# Designing a minibinder for an HMA domain-containing protein

The target is an HMA domain-containing protein from a Verrucomicrobiota bacterium.

Target sequence: MNEEKDRDNSAPSEPMVARIEIEEIGVAANEKEMTDSVTALPGVREVKIAKGAMHVTYDPLATTEKKIEAAVRSSGNTIKAATADTETPHP

Starting binder sequence: SFFGSLSDDEKKLYNILARQLSVAKSMRQREDVLNRLIAVNPGNEAVLERMFRQWLKEQGLAPQ

Computed backbone of the complex, before any changes:
Amino acid sequence: MNEEKDRDNSAPSEPMVARIEIEEIGVAANEKEMTDSVTALPGVREVKIAKGAMHVTYDPLATTEKKIEAAVRSSGNTIKAATADTETPHP
Amino acid sequence: SFFGSLSDDEKKLYNILARQLSVAKSMRQREDVLNRLIAVNPGNEAVLERMFRQWLKEQGLAPQ
């Protein structure tokens, strides 16, 4: 019964990127444990570390920036700043 | 204005909602976006519903 074209009423999900600045990420940080903890969150699609910041691509309909930050803190790291790293439309 | 009364957390939430609503192609998909966002942000159901109505109004999609 699925031969019709548009049977999926689920909205597509557009990923977002969170940029989280972490103190001493390249020196004493347990980068692997932190990356593993964030990647394990449902809805996290990609984690990249560049220039002292973690860039997390995630599904905002599955997780939140606050949950990502909590995972970073639970791995024993200190967050210096967290910002949305995408252009945001104003209404 | 509506947006001037939003907290910083609420402004972030609106930006997420508006972006996801902009890629939806039907009212059913827009309602799906709202419901899924409420599920991930359970303390914000009322404000998300207000934001949804506001976004529809601005797009000319509001019933009324």

All structures and binding effects here are model predictions, not experimental findings.

## The surface around target E14 and L61

How does the binder candidate K12P+Q20R+R36Y+E58R compare with the starting design, the initial reference?

Result: Predicted affinity falls sharply, and no reliable bound structure emerges. In the reference, binder Q20 and R36 hydrogen-bond to the backbone of target E14 and A11, respectively, and both rest against target L61. Replacing them may undo these bonds, while proline may distort binder helix 1.

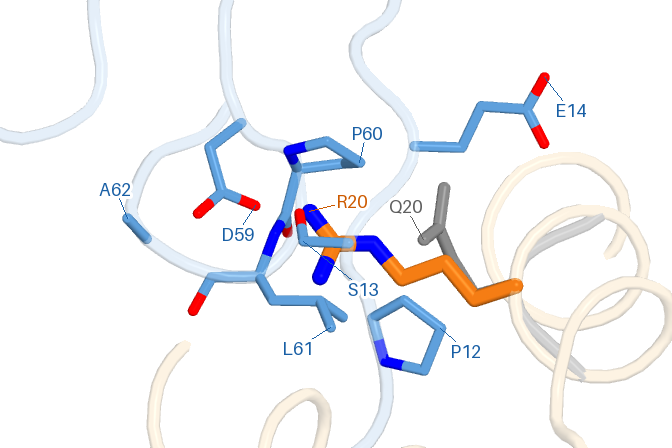
Q20R overlaid on the earlier pose near target E14, P60 and L61, with the old side chain gray, the new one orange and target residues blue. Here and below, any dashes link polar atoms that lie close in one sampled model; some don't hold up in repeat predictions, and the text doesn't count them.

What happens with R19A+R28E?

Result: The pair is predicted to be tolerated, and the reference stays. Alanine at binder position 19, in helix 1, gives up the salt bridge to target E14, while binder E28, in helix 2, makes fuller contact with target N9. Either the bridge is dispensable here or the other swap compensates.

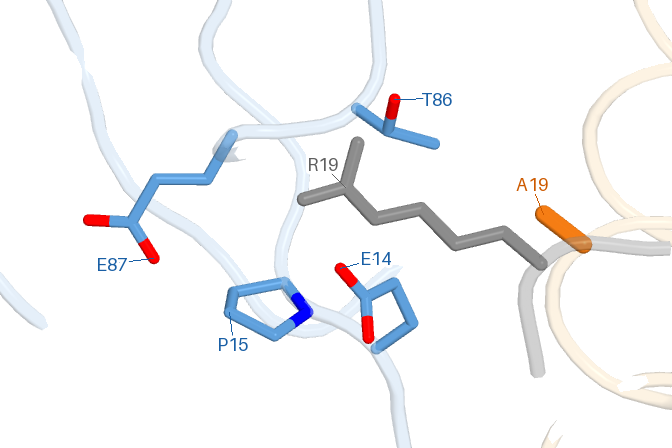
R19A beside target E14 and T86.

## The target loop from N9 to E14 and its neighbors

What does D9S+Q29M+D32E+E58Q do?

Result: It is expected to reduce affinity. In binder helix 2, Q29 and D32 hydrogen-bond to the backbone of target S10 and A11. Their replacements touch the loop without these bonds, and binder R36 loses its own bond to target A11. This polar network probably matters, although D9S also removes a salt bridge to target K66.

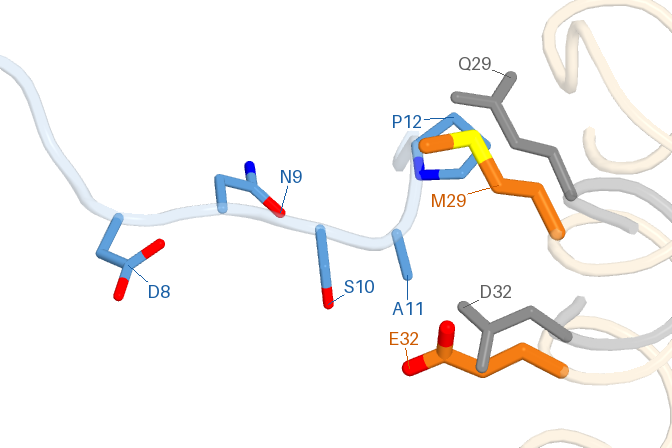
Q29M+D32E along target S10, A11 and P12.

How does Q20I+V23E, in binder helix 1, fare?

Result: Predicted affinity falls. Isoleucine still touches target L61, but its hydrocarbon side chain cannot reproduce glutamine's hydrogen bond to the target E14 backbone. Binder E23 also brings a negative charge close to that same glutamate. Both the missing bond and repulsion could contribute.

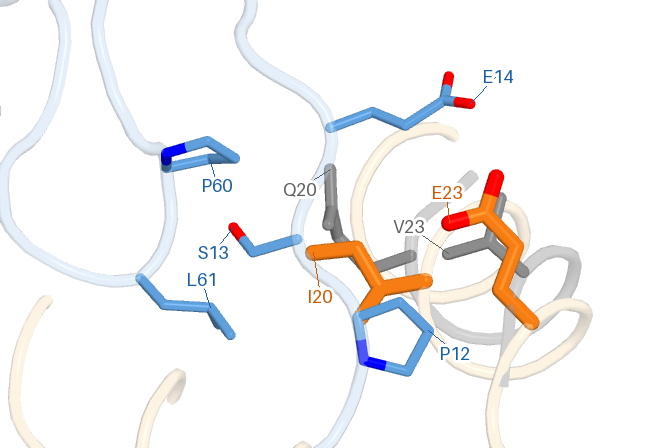
Q20I+V23E near target P12, E14 and L61.

What follows from F3W+R19N+R28K+R36Q?

Result: This candidate is inferior by the score. Binder W3 loses contact with target P91, binder N19 lacks the salt bridge to target E14, and binder Q36 no longer bonds to target A11. The pose shifts, and binder Q29 and D32 lose their hydrogen bonds too, suggesting that the loop contacts depend on one another.

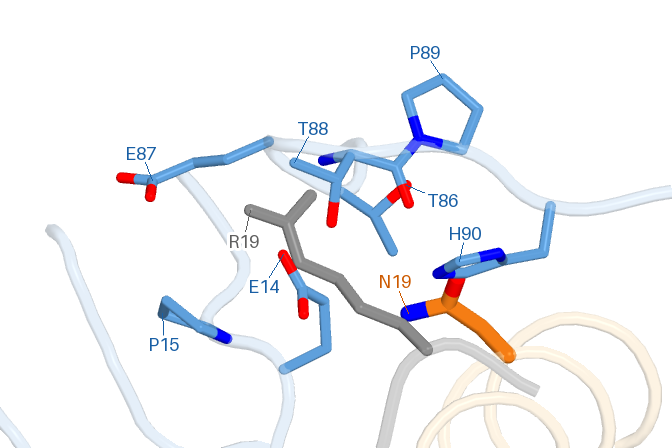
R19N near target E14, T86 and T88.

How does the binder respond to K12L+I16Q+D32E+L37F?

Result: The set is predicted to be severely damaging, leaving the binder's placement uncertain. In the reference, binder I16 lies against target M16 and P60, and binder L37 against target L61. Polar glutamine and bulky phenylalanine may fit these nonpolar contacts poorly, but neither is tested alone.

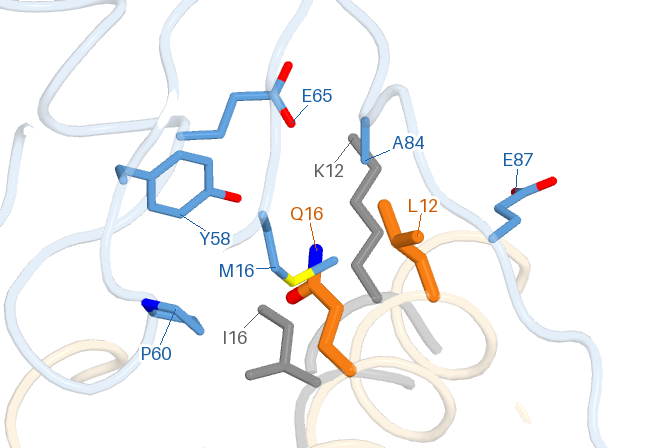
I16Q+K12L near target M16, Y58 and P60.

What is the effect of D9E+V23R?

Result: Predicted affinity is essentially unchanged, so the reference stands. Binder position 23 exchanges contact with target P12 for contact with target E14. Binder E9 keeps its negative charge but loses the salt bridge to target K66. The swaps may each be neutral, or they may cancel.

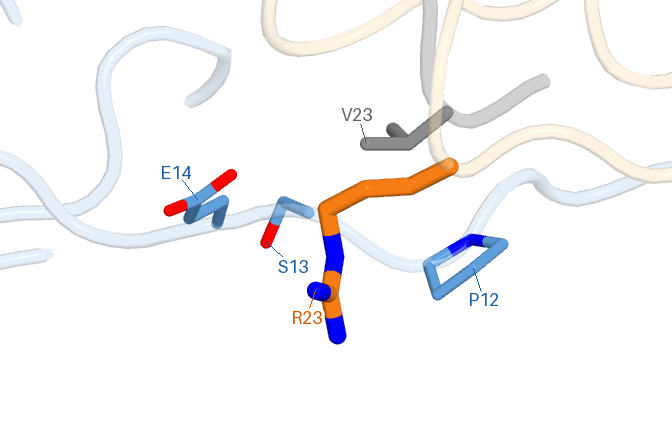
V23R beside target P12, S13 and E14.

Where does S22R+V23R+P42E+E58R stand?

Result: Predicted affinity rises, and this candidate becomes the reference. Binder R23 again meets target E14, and binder D32 gains contact with target S10. Binder R22, E42 and R58 have no lasting target partner. Added positive charge might suit this acidic stretch of the target, but the contacts do not identify the responsible swap.

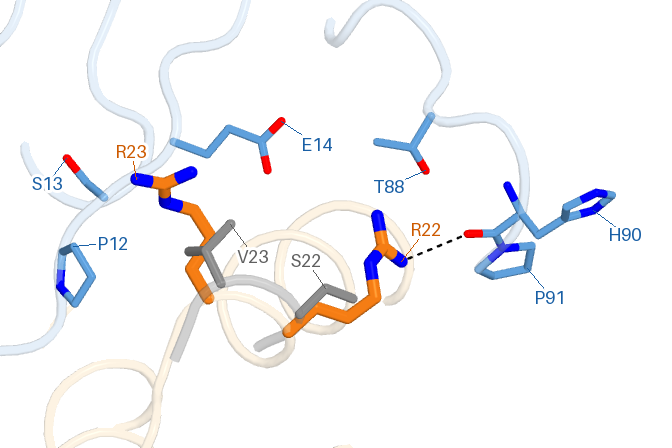
V23R+S22R with target P12, E14, T88 and H90.

From this reference, what does R19A+R23E+R28M+L37Q do?

Result: It is expected to reduce affinity greatly, and the model finds no dependable pose. Both binder arginines that touch target E14 disappear, one replaced by a potentially repelling glutamate. The swaps also remove binder R19's means of bonding to the backbone of target P15 and T86, and make a nonpolar partner of target L61 polar.

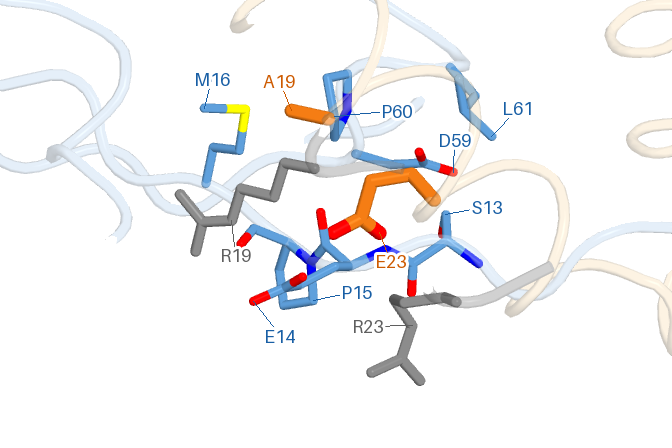
R19A+R23E superimposed on the earlier pose near target E14 and P15.

## Target P60 to K67 and the adjoining loop

How does N15F+R23F+V33W+V40F compare?

Result: It is far inferior by the score, with no trustworthy bound arrangement. In the reference, binder V33 and V40 on helix 2 both touch target L61, and the latter also meets target A62 and T64. Large aromatic rings may overcrowd this patch, though the phenylalanines added to helix 1 could share the blame.

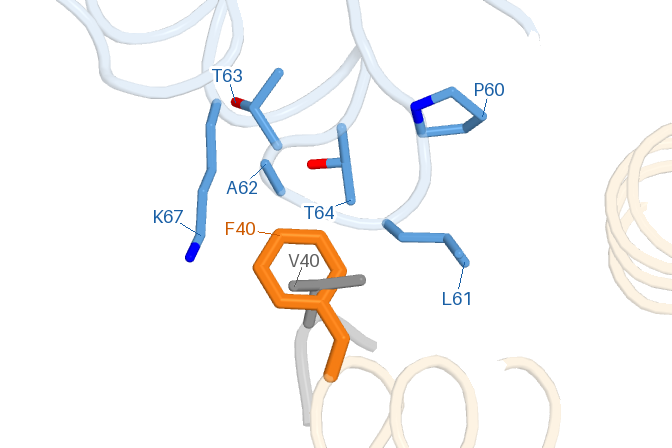
V40F beside target L61, A62 and T64.

What comes of Y14D+I16T+R36F+V40T?

Result: Predicted affinity drops steeply, and the complex cannot be modelled with confidence. The threonines introduce hydroxyl groups where binder I16 and V40 offer nonpolar surfaces to target M16, P60 and L61. Phenylalanine cannot supply binder R36's hydrogen bond to target A11. Any of these changes might account for the drop.

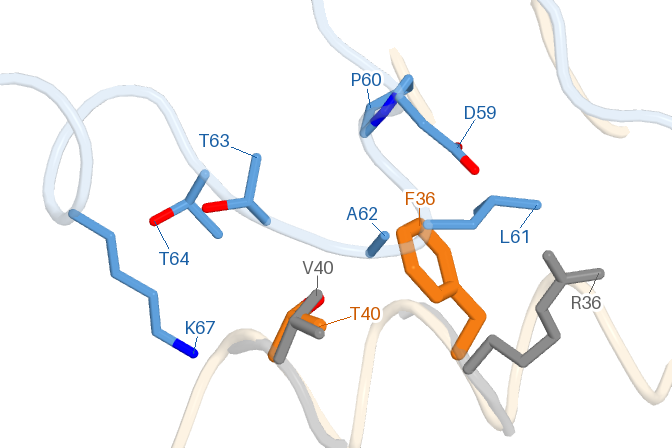
V40T+R36F placed on the earlier pose near target D59, L61 and A62.

What does the model make of I16M+R19V+Q20H+V33A?

Result: The combination is predicted to be damaging. Binder M16 preserves isoleucine's contacts, and binder H20 keeps the bond to the target E14 backbone. Binder position 19 loses its bonds to the target, although binder R23 takes over the salt bridge to target E14. Binder A33 only grazes target L61, so looser packing may add to the cost.

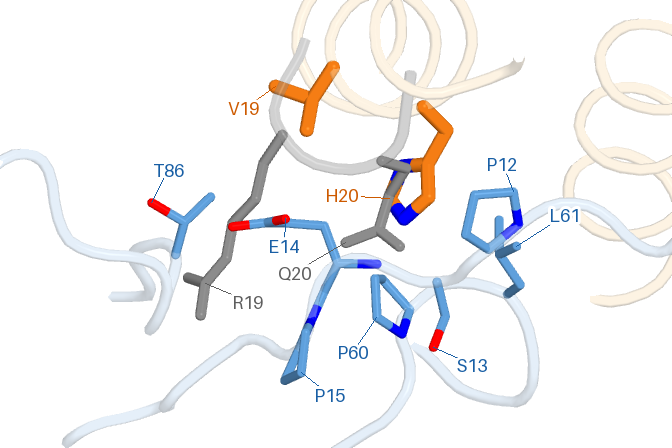
Q20H+R19V near target S13, E14, P60 and L61.

How does L17M+Q20N+R28K+V40A turn out?

Result: It is expected to enhance affinity, and all its swaps enter the reference. Binder N20, though shorter than glutamine, retains the hydrogen bond to target E14 and contact with target L61. The backbone of binder A40 now bonds to target K67, perhaps because the small side chain allows a closer approach. Binder K28 settles against target N9, binder R23 gains target P12, and binder M17 has no steady target partner. The credit cannot be divided among the swaps.

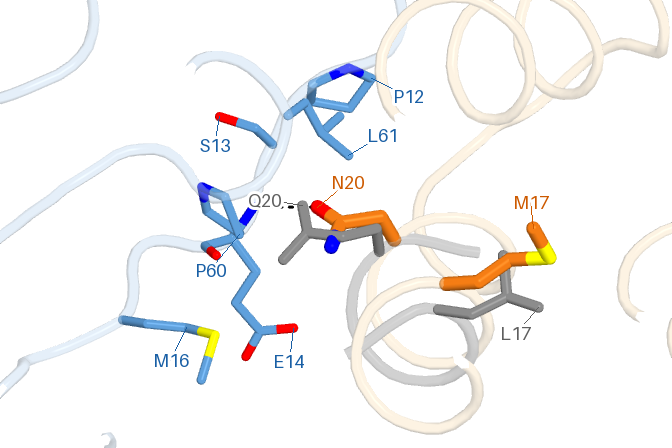
Q20N+L17M near target E14, P60 and L61.

Against the updated reference, what does R19V+L37V do?

Result: Predicted affinity falls a long way. Binder V19 still touches target E14 and T86, while the salt bridge again passes to binder R23. The shorter binder V37 scarcely reaches target L61. Since R19A is tolerated in an earlier pair, lost packing at position 37 is a plausible cause, though the background now differs.

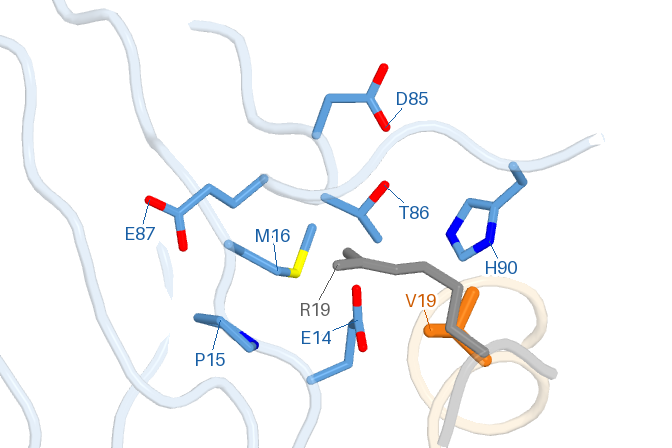
R19V beside target E14 and T86.

## Target P12, S13 and E14

What is the outcome of R23T+K28Y+D32N+V33M?

Result: It is predicted to be strongly damaging. Binder T23 touches only target E14, whereas arginine spans target P12 through E14. Binder Y28 and N32 disengage from the loop, giving up contact with target N9 and S10 and a hydrogen bond to target A11. Binder M33 reaches target A11 as well as L61, apparently without making up the loss.

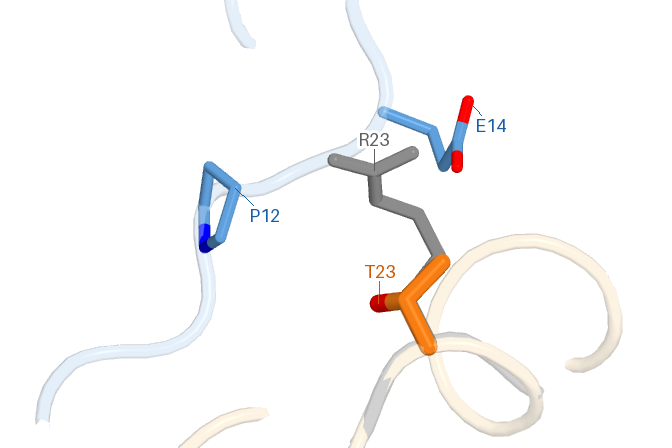
R23T near target P12 and E14, with the old binder overlaid on the new pose.

How does N15R+R23L fare?

Result: It is superior by the score and becomes the reference. Binder L23 covers the same target P12, S13 and E14 as arginine, and binder D32 adds packing against target A11. Leucine may suit the proline ring and nearby nonpolar atoms. Binder R15 makes no persistent contact, but a longer-range electrostatic contribution remains possible.

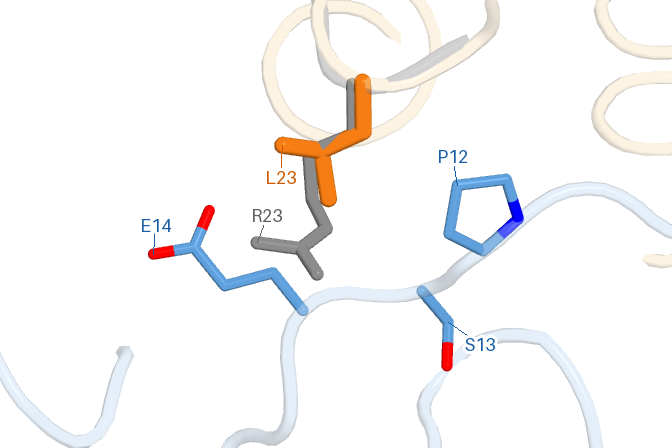
R23L against target P12, S13 and E14.

What happens with I16M+L23I?

Result: The pair is expected to reduce affinity greatly. Binder I23 touches the same target residues as leucine, while methionine at binder position 16 keeps target P60 but loses target M16. These modest contact changes do not fully explain so large an effect. Isoleucine's branching close to the backbone may alter the fit at position 23.

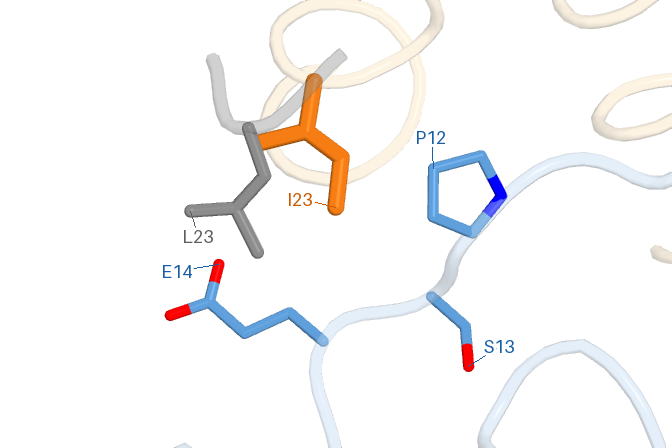
L23I against target P12, S13 and E14.

## The charged rim at target E14, D59, K66 and K67

Where does I16L+R19A+L23F+R36A stand?

Result: It is far inferior by the score, and no convincing pose appears. In the reference, binder R19 forms a salt bridge with target E14, while binder R36 pairs with target D59, bonds to target A11 and touches target L61. Alanine side chains cannot make those polar interactions, and reshaping binder positions 16 and 23 may compound the loss.

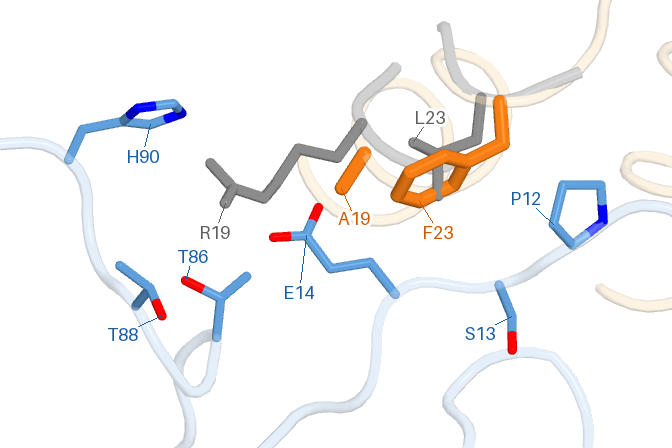
L23F+R19A overlaid on the earlier pose near target P12, E14 and T86.

What follows from D9Y+R19K+R22Q+A40Q?

Result: Predicted affinity falls, and the reference is retained. Binder Y9 and K19 still touch target K66 and E14, respectively, but neither forms a salt bridge, even though lysine remains positive. Binder Q40 meets target A62 and hydrogen-bonds to target K67, replacing alanine's backbone bond. The missing charge pairs are a likely contributor.

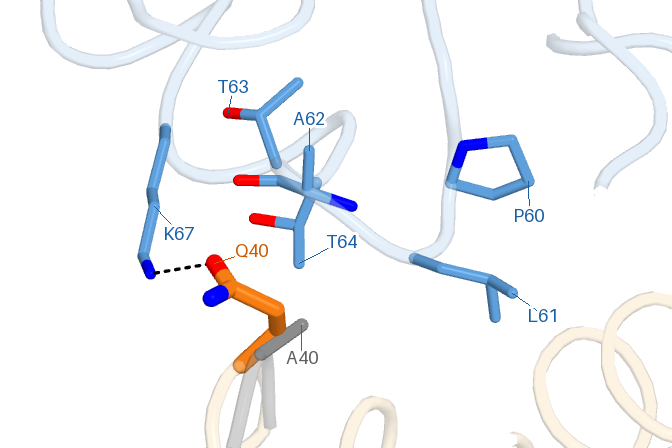
A40Q beside target A62 and K67.

## What this target wants from a binder

The best design is the reference established by N15R+R23L, far superior to the start by the score and with a confidently predicted interface. Relative to the start, it carries N15R+L17M+Q20N+S22R+V23L+R28K+V40A+P42E+E58R.

Final binder sequence: SFFGSLSDDEKKLYRIMARNLRLAKSMKQREDVLNRLIAANEGNEAVLERMFRQWLKRQGLAPQ

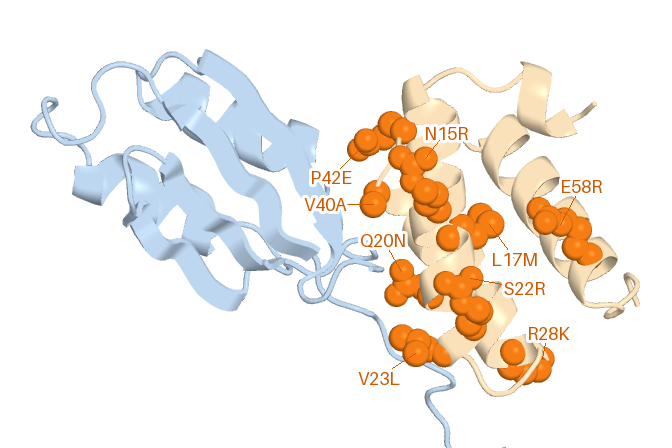
The whole final complex, with the target pale blue, the binder pale orange and side chains that differ from the start as orange spheres.

The predictions favor polar side chains that hydrogen-bond to the target's loop backbone: binder N20 to target E14, binder Q29 to target S10, and binder D32 and R36 to target A11. Beside these, they favor aliphatic side chains of particular shapes: binder I16 on target M16 and P60, binder L23 along target P12 to E14, and binder V33 and L37 on target L61. A small alanine suits binder position 40, whose backbone bonds to target K67.

Around the rim, the favored design pairs binder D9, R19, R36 and E42 with target K66, E14, D59 and K67, respectively. The bridges from positions 9 and 19 can each be lost without net predicted cost in some combinations.

The predictions argue against stripping the loop's hydrogen bonds, putting glutamate at binder position 23, and replacing the nonpolar contacts with polar or aromatic side chains. Even conservative swaps at binder positions 16, 23 and 37 appear in candidates with much lower predicted affinity. Because every candidate combines swaps, these preferences for individual positions remain inferences.